Editing a minibinder against a DUF4242 domain-containing protein

The starting design is an 87-residue minibinder that rests its second and third helices against a DUF4242 domain-containing protein from Gammaproteobacteria. All structures and binding effects here are computed, and only experiments could confirm them.

Target sequence: MPMYVIEREVPGAHELTAEQLQEASRQSNAVRNELGSADLQWMHSYISEDKIYCVYIAKDTDIIQEHSRCLDIPISRVCRVGSVTNPTTGGA

Starting binder sequence: SEIDRLERMLAGLRRGAERFKRRAEQNAPPAEMERLFQQVFDAMMALYVAIQATPESAVTERILYAGLRLYDNTQEVAFDYYRRQAQ

Structure prediction before any mutation:
Amino acid sequence: MPMYVIEREVPGAHELTAEQLQEASRQSNAVRNELGSADLQWMHSYISEDKIYCVYIAKDTDIIQEHSRCLDIPISRVCRVGSVTNPTTGGA
Amino acid sequence: SEIDRLERMLAGLRRGAERFKRRAEQNAPPAEMERLFQQVFDAMMALYVAIQATPESAVTERILYAGLRLYDNTQEVAFDYYRRQAQ
């Protein structure tokens, strides 16, 4: 099951309060459950100044598009992950 | 074997998920629950990476989906825990 990075243009994303992020996270999980949470695994998200980057393991890009449509949040790019590396990758 | 290593990683992920669930049901402090969730997350990521580095087979696919089910259930347990904390 592939991993994806989703880029979202969300002007002022860094100004979202903890309460707003909690509510958005609750709604995201509720939509995942409705669509079949086994097919759309949320790993984490990075909230930057005007962008949100979401990392999913998902059966395909169609469930990702549907999840975003149900939440009424934008997708600017869907990137399939080829590899994941960290500091230990260079120690092999 | 590589499959034996993946099965050990899956077993470790299962133990982590079970610990997270037990401590959530016991209403452990949020700081502990965050650490325990991070351990489950790290175990799932390590398993995913190891499977991606292994030739695809029916066995590796079964291990991946077993891990994804454990992670999915952990997210549901986490959702319920944090919802209770907000009440």

On binder helix 2, Phe41, Met45, Tyr48 and Val49 cover a largely nonpolar surface formed by target Met1, Met3, Met43, His44, Ile57 and Val84. Helix 3 joins in with Tyr65, Leu68 and Tyr71, then carries Asp72, Gln75 and Phe79 across more polar ground: target Gln41 on a strand, and helical Arg26, Asn29, Arg32 and Ser37. Every edit is to the binder, and each variant is compared with the incumbent, the best design so far.

Leu68Gln, on helix 3, ranks far lower. The leucine lies against target Met1 and Ile57, and with glutamine no reliable binding pose emerges. An amide is probably a poor partner for these nonpolar side chains.

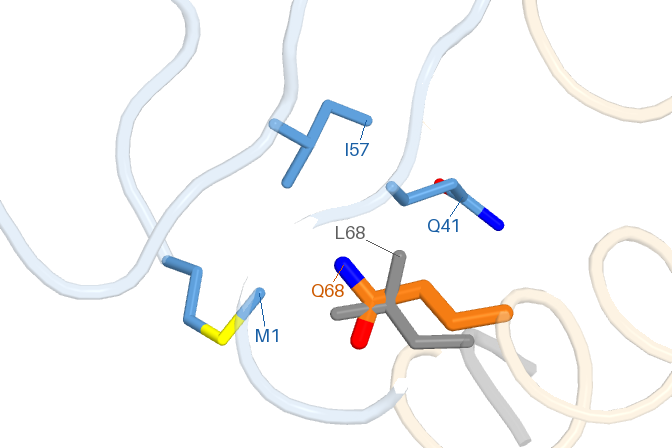
Leu68Gln, with the old side chain in gray, the new one in orange, and target Met1, Gln41 and Ile57 in blue. Here and below, any dashes link polar atoms that lie close in one sampled model; the discussion ignores those that don't recur across predictions.

With Tyr71Thr, a turn further along, predicted affinity is lower. Tyrosine rests on target Gln41 and Met43 and hydrogen-bonds to the Trp42 backbone, whereas threonine only bonds to Gln41, apparently lacking the ring's reach. Binder Met44 gains contact with target Met43, but the binder loses its touch on target His44 and Asn29.

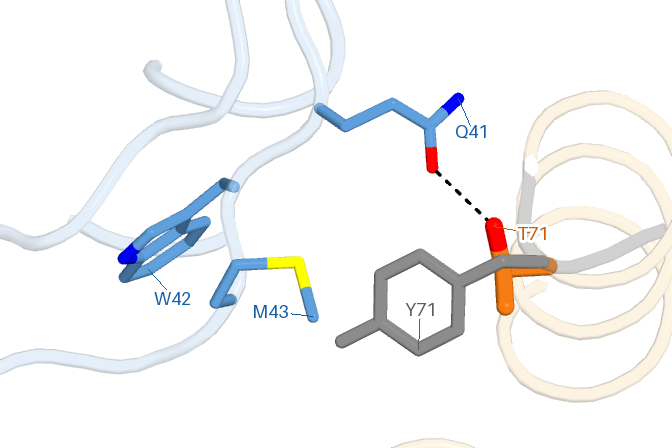
Tyr71Thr beside target Gln41, Trp42 and Met43.

Val49Ser, on helix 2, ranks about the same and is not kept. Nonpolar contact with target Val84 gives way to a hydrogen bond to that loop residue's backbone, seemingly an even trade.

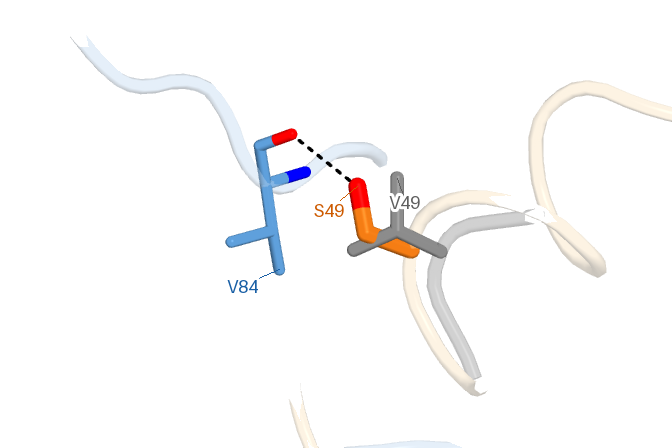
Val49Ser beside target Val84.

Predicted affinity is far lower for the neighboring edit Tyr48Asn. Tyrosine hydrogen-bonds to the target backbone at Met1 and Met3 while its ring lies against Met3 and Ile57. The asparagine variant cannot be placed with confidence, plausibly because a short amide cannot span this surface.

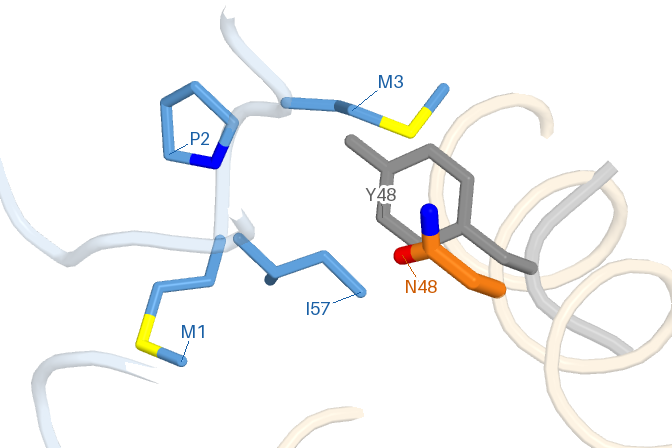
Tyr48Asn with target Met1, Pro2, Met3 and Ile57.

Tyr65Arg, on helix 3, ranks lower. The ring's contact with target Met1 is replaced by a salt bridge to target Asp39. Covering the methionine appears to be worth more than this charge pair.

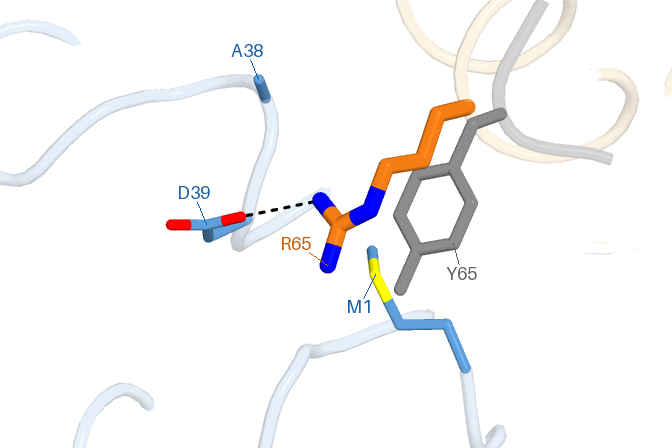
Tyr65Arg with target Met1, Ala38 and Asp39.

Leu68Ser gives much lower predicted affinity. Leucine's fit against target Met1 and Ile57 again gives way to an uncertain pose. A small polar residue fares like the larger glutamine, suggesting that the site needs nonpolar bulk.

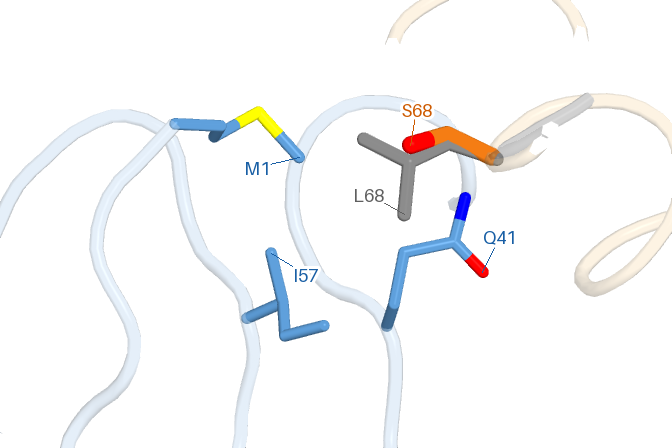
Leu68Ser laid onto the incumbent's pose, with target Met1, Gln41 and Ile57.

Gln75Glu, on helix 3, ranks far lower. Glutamine hydrogen-bonds to target Gln41, while the variant has no dependable pose. Glutamate has nearly the same shape, so its charge, or its side chain's inability to donate a hydrogen bond, is the likely cause.

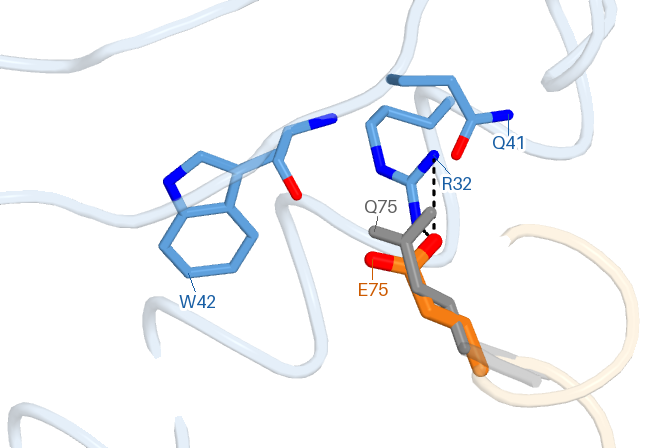
Gln75Glu with target Arg32, Gln41 and Trp42.

For Asp72Lys, on the same helix, predicted affinity is lower. Aspartate forms a salt bridge with target Arg32, hydrogen-bonds to Ser37 and touches Gln41. Lysine retains only the Ser37 interactions and may be repelled by the arginine. A new bond from binder Gln75 to the target Trp42 backbone evidently does not compensate.

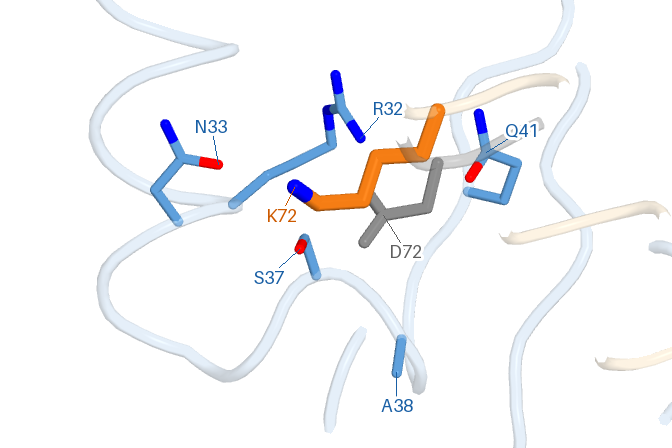
Asp72Lys among target Arg32, Asn33, Ser37, Ala38 and Gln41.

Asp72Glu also ranks lower. Glutamate preserves the charge and the bond to target Ser37, yet loses the Arg32 salt bridge and the Gln41 contact. Its extra methylene probably puts the carboxylate out of position.

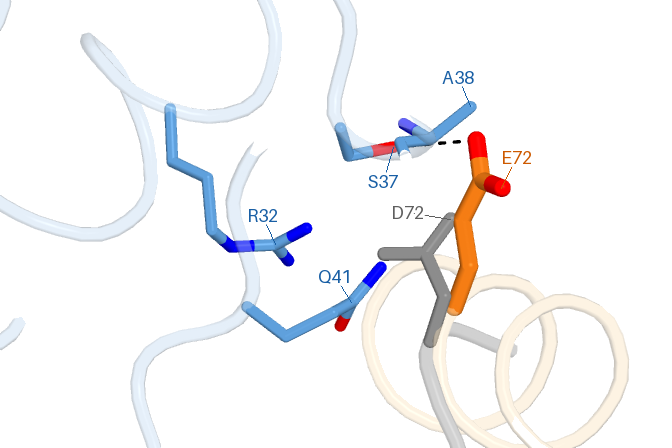
Asp72Glu among target Arg32, Ser37, Ala38 and Gln41.

With Gln75Tyr, predicted affinity is far lower. The ring leans on target Trp42, but the hydrogen bond to target Gln41 is gone. This polar site seems ill suited to a bulky aromatic.

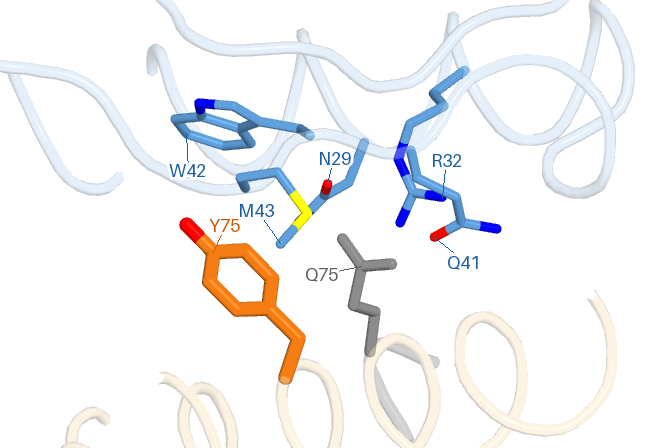
Gln75Tyr with target Asn29, Arg32, Gln41, Trp42 and Met43.

Gln75Asn leaves the ranking essentially unchanged, and the incumbent stays. The shorter amide hydrogen-bonds to target Arg32 instead of Gln41. Taken with glutamate and tyrosine, this suggests that a neutral amide matters more than its exact partner.

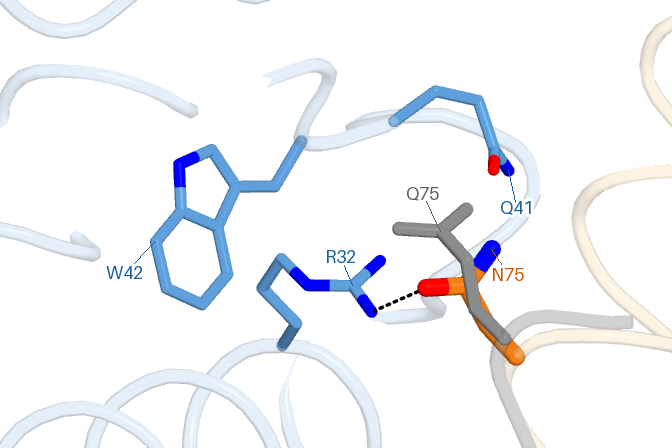
Gln75Asn with target Arg32, Gln41 and Trp42.

Tyr71Arg ranks far lower. Where tyrosine lies across target Gln41 and Met43 and bonds to the Trp42 backbone, arginine leaves the complex without a trustworthy pose. A flexible, charged chain is presumably no substitute for the ring, despite its length.

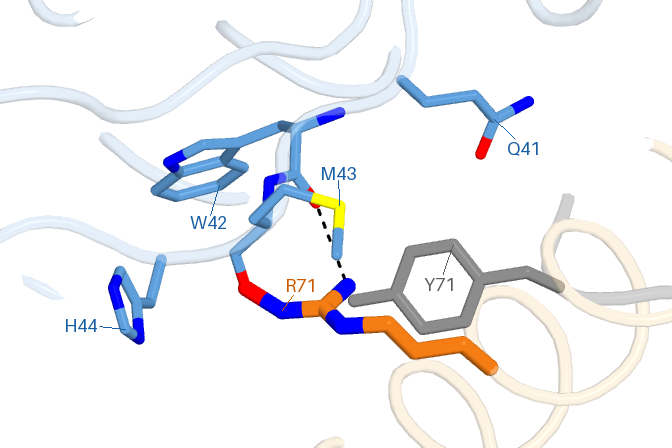
Tyr71Arg beside target Gln41, Trp42, Met43 and His44.

Predicted affinity holds about level with Tyr71Trp, which is not adopted. Tryptophan reproduces the contacts with target Gln41 and Met43 and the bond to the Trp42 backbone. An aromatic ring bearing a hydrogen-bond donor appears to be the useful shared feature.

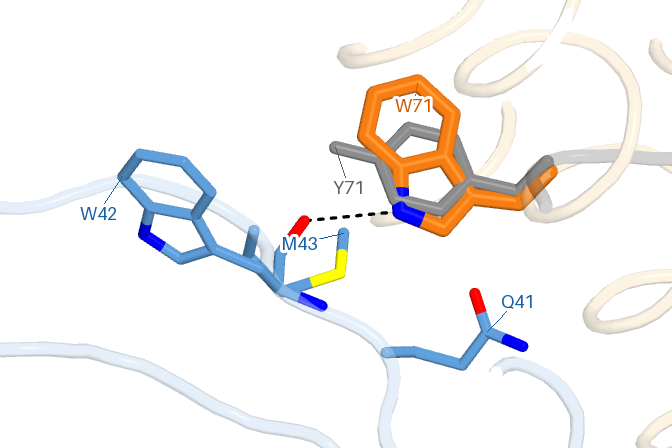
Tyr71Trp beside target Gln41, Trp42 and Met43.

Glu76Arg, on helix 3, ranks higher and becomes the incumbent. Glutamate only grazes target Asn33 and Ser37, whereas the longer arginine hydrogen-bonds to Ser37. Binder Gln75 also gains a bond to the target Trp42 backbone, and binder Phe79 meets target Ala30, so some of the benefit may come from a better-seated helix.

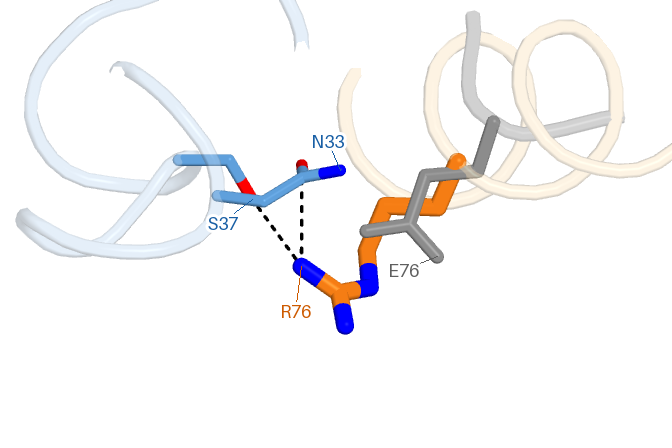
Glu76Arg with target Asn33 and Ser37.

Leu68Tyr, made with Arg76 in place, has far lower predicted affinity. Tyrosine keeps leucine's contacts with target Met1 and Ile57 and its backbone bond to Gln41, though it no longer nestles against Gln41. It also bonds to the target Met1 backbone, while binder Tyr48 loses its own bond there. The larger ring may be displacing that neighbor.

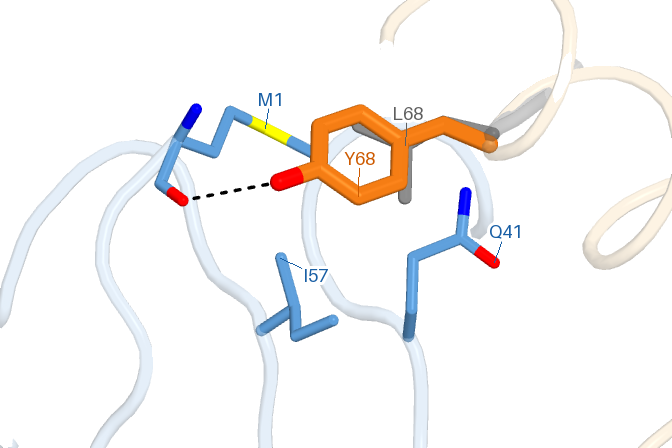
Leu68Tyr with target Met1, Gln41 and Ile57.

With Phe41Leu, on helix 2, predicted affinity is higher, and the edit is carried forward alongside Glu76Arg. Phenylalanine touches target Met43 and His44, and leucine only Met43. The smaller side chain may fit more easily, but the contacts alone do not explain the gain.

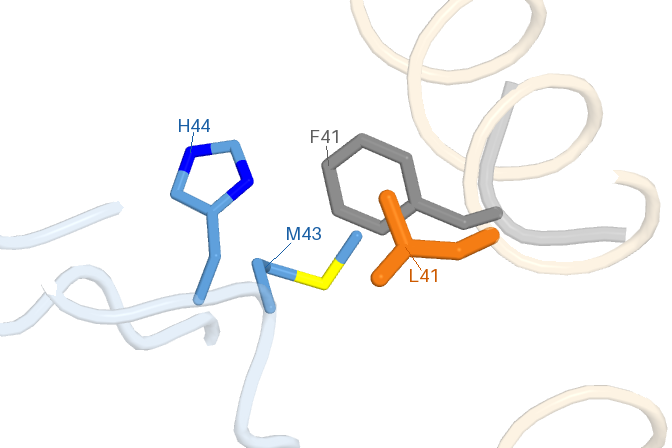
Phe41Leu beside target Met43 and His44.

Phe79Asn, late in helix 3, ranks lower. Phenylalanine covers target Asn29 and Ala30, while asparagine hydrogen-bonds to Asn29 and leaves Ala30 behind. Binder Gln75 also loses its close fit against target Arg32 and its bond to the Trp42 backbone, hinting that the ring steadies this end of the interface.

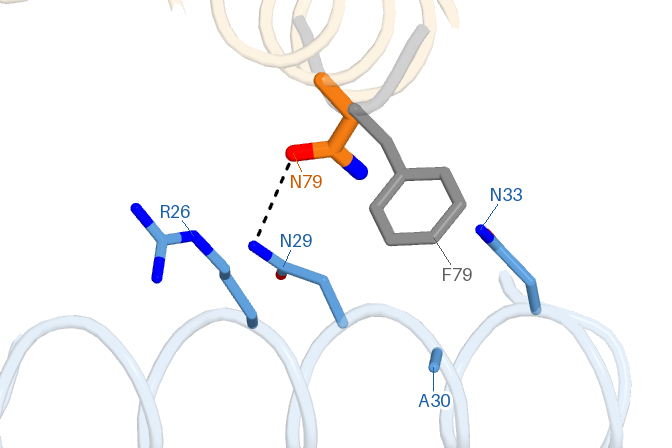
Phe79Asn with target Arg26, Asn29, Ala30 and Asn33.

Met44Trp, on helix 2, lowers predicted affinity. Tryptophan keeps methionine's contact with target Met43, reaches Ile57 and hydrogen-bonds to Gln41, and binder Leu68 and Asp72 gain bonds to target Gln41 and Ala38, respectively. However, binder Tyr65 parts from target Met1, Leu68 from target Ile57, and Asp72 from its salt bridge with target Arg32. The added bulk seems to disrupt better contacts than it creates.

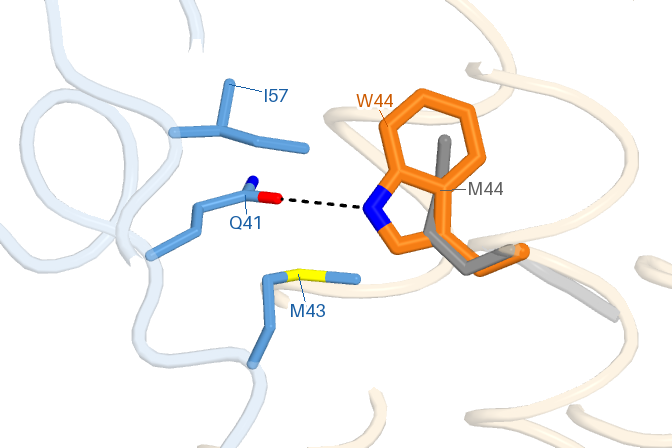
Met44Trp with target Gln41, Met43 and Ile57.

Asp72Ala ranks far lower. Alanine touches target Ala38 and bonds to Gln41 through its own backbone, but forfeits the Arg32 salt bridge and the Ser37 hydrogen bond. Binder Gln75 no longer rests on target Arg32, although binder Leu68 and Phe79 gain contacts with target Gln41 and Asn33. Lysine and glutamate keep the Ser37 bond, which may explain their milder losses, though they were compared with an earlier incumbent.

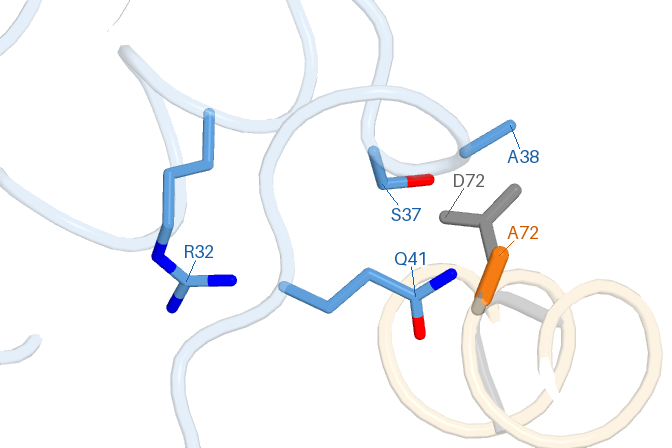
Asp72Ala among target Arg32, Ser37, Ala38 and Gln41.

The best design overall is Phe41Leu + Glu76Arg, which ranks far higher than the start and has a confidently predicted interface.

Final binder sequence: SEIDRLERMLAGLRRGAERFKRRAEQNAPPAEMERLFQQVLDAMMALYVAIQATPESAVTERILYAGLRLYDNTQRVAFDYYRRQAQ

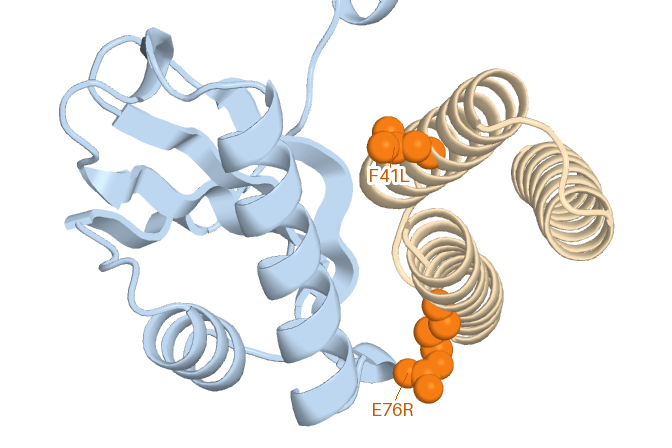
The whole final complex, with the target in pale blue, the binder in pale orange, and the Phe41Leu + Glu76Arg side chains as orange spheres.

The predictions favor a binder that covers target Met1, Met3, Met43 and Ile57 with closely fitted nonpolar groups while hydrogen-bonding to the nearby backbone. On the binder, that means tyrosine at 48, leucine at 68, and tyrosine or tryptophan at 71, supported by Tyr65, Met44 and the unedited Met45. Leucine is preferred to phenylalanine at 41, while 49 accepts valine or serine.

Facing target Arg32, Ser37 and Gln41, they favor aspartate at binder position 72, a neutral amide at 75 and arginine at 76, with Phe79 against the target helix. The changes to avoid are polar replacements for the rings and for Leu68, oversized aromatics at 44, 68 or 75, a negative charge at 75, and loss of the Asp72 salt bridge. A new hydrogen bond seldom raises predicted affinity here when an existing contact is given up for it.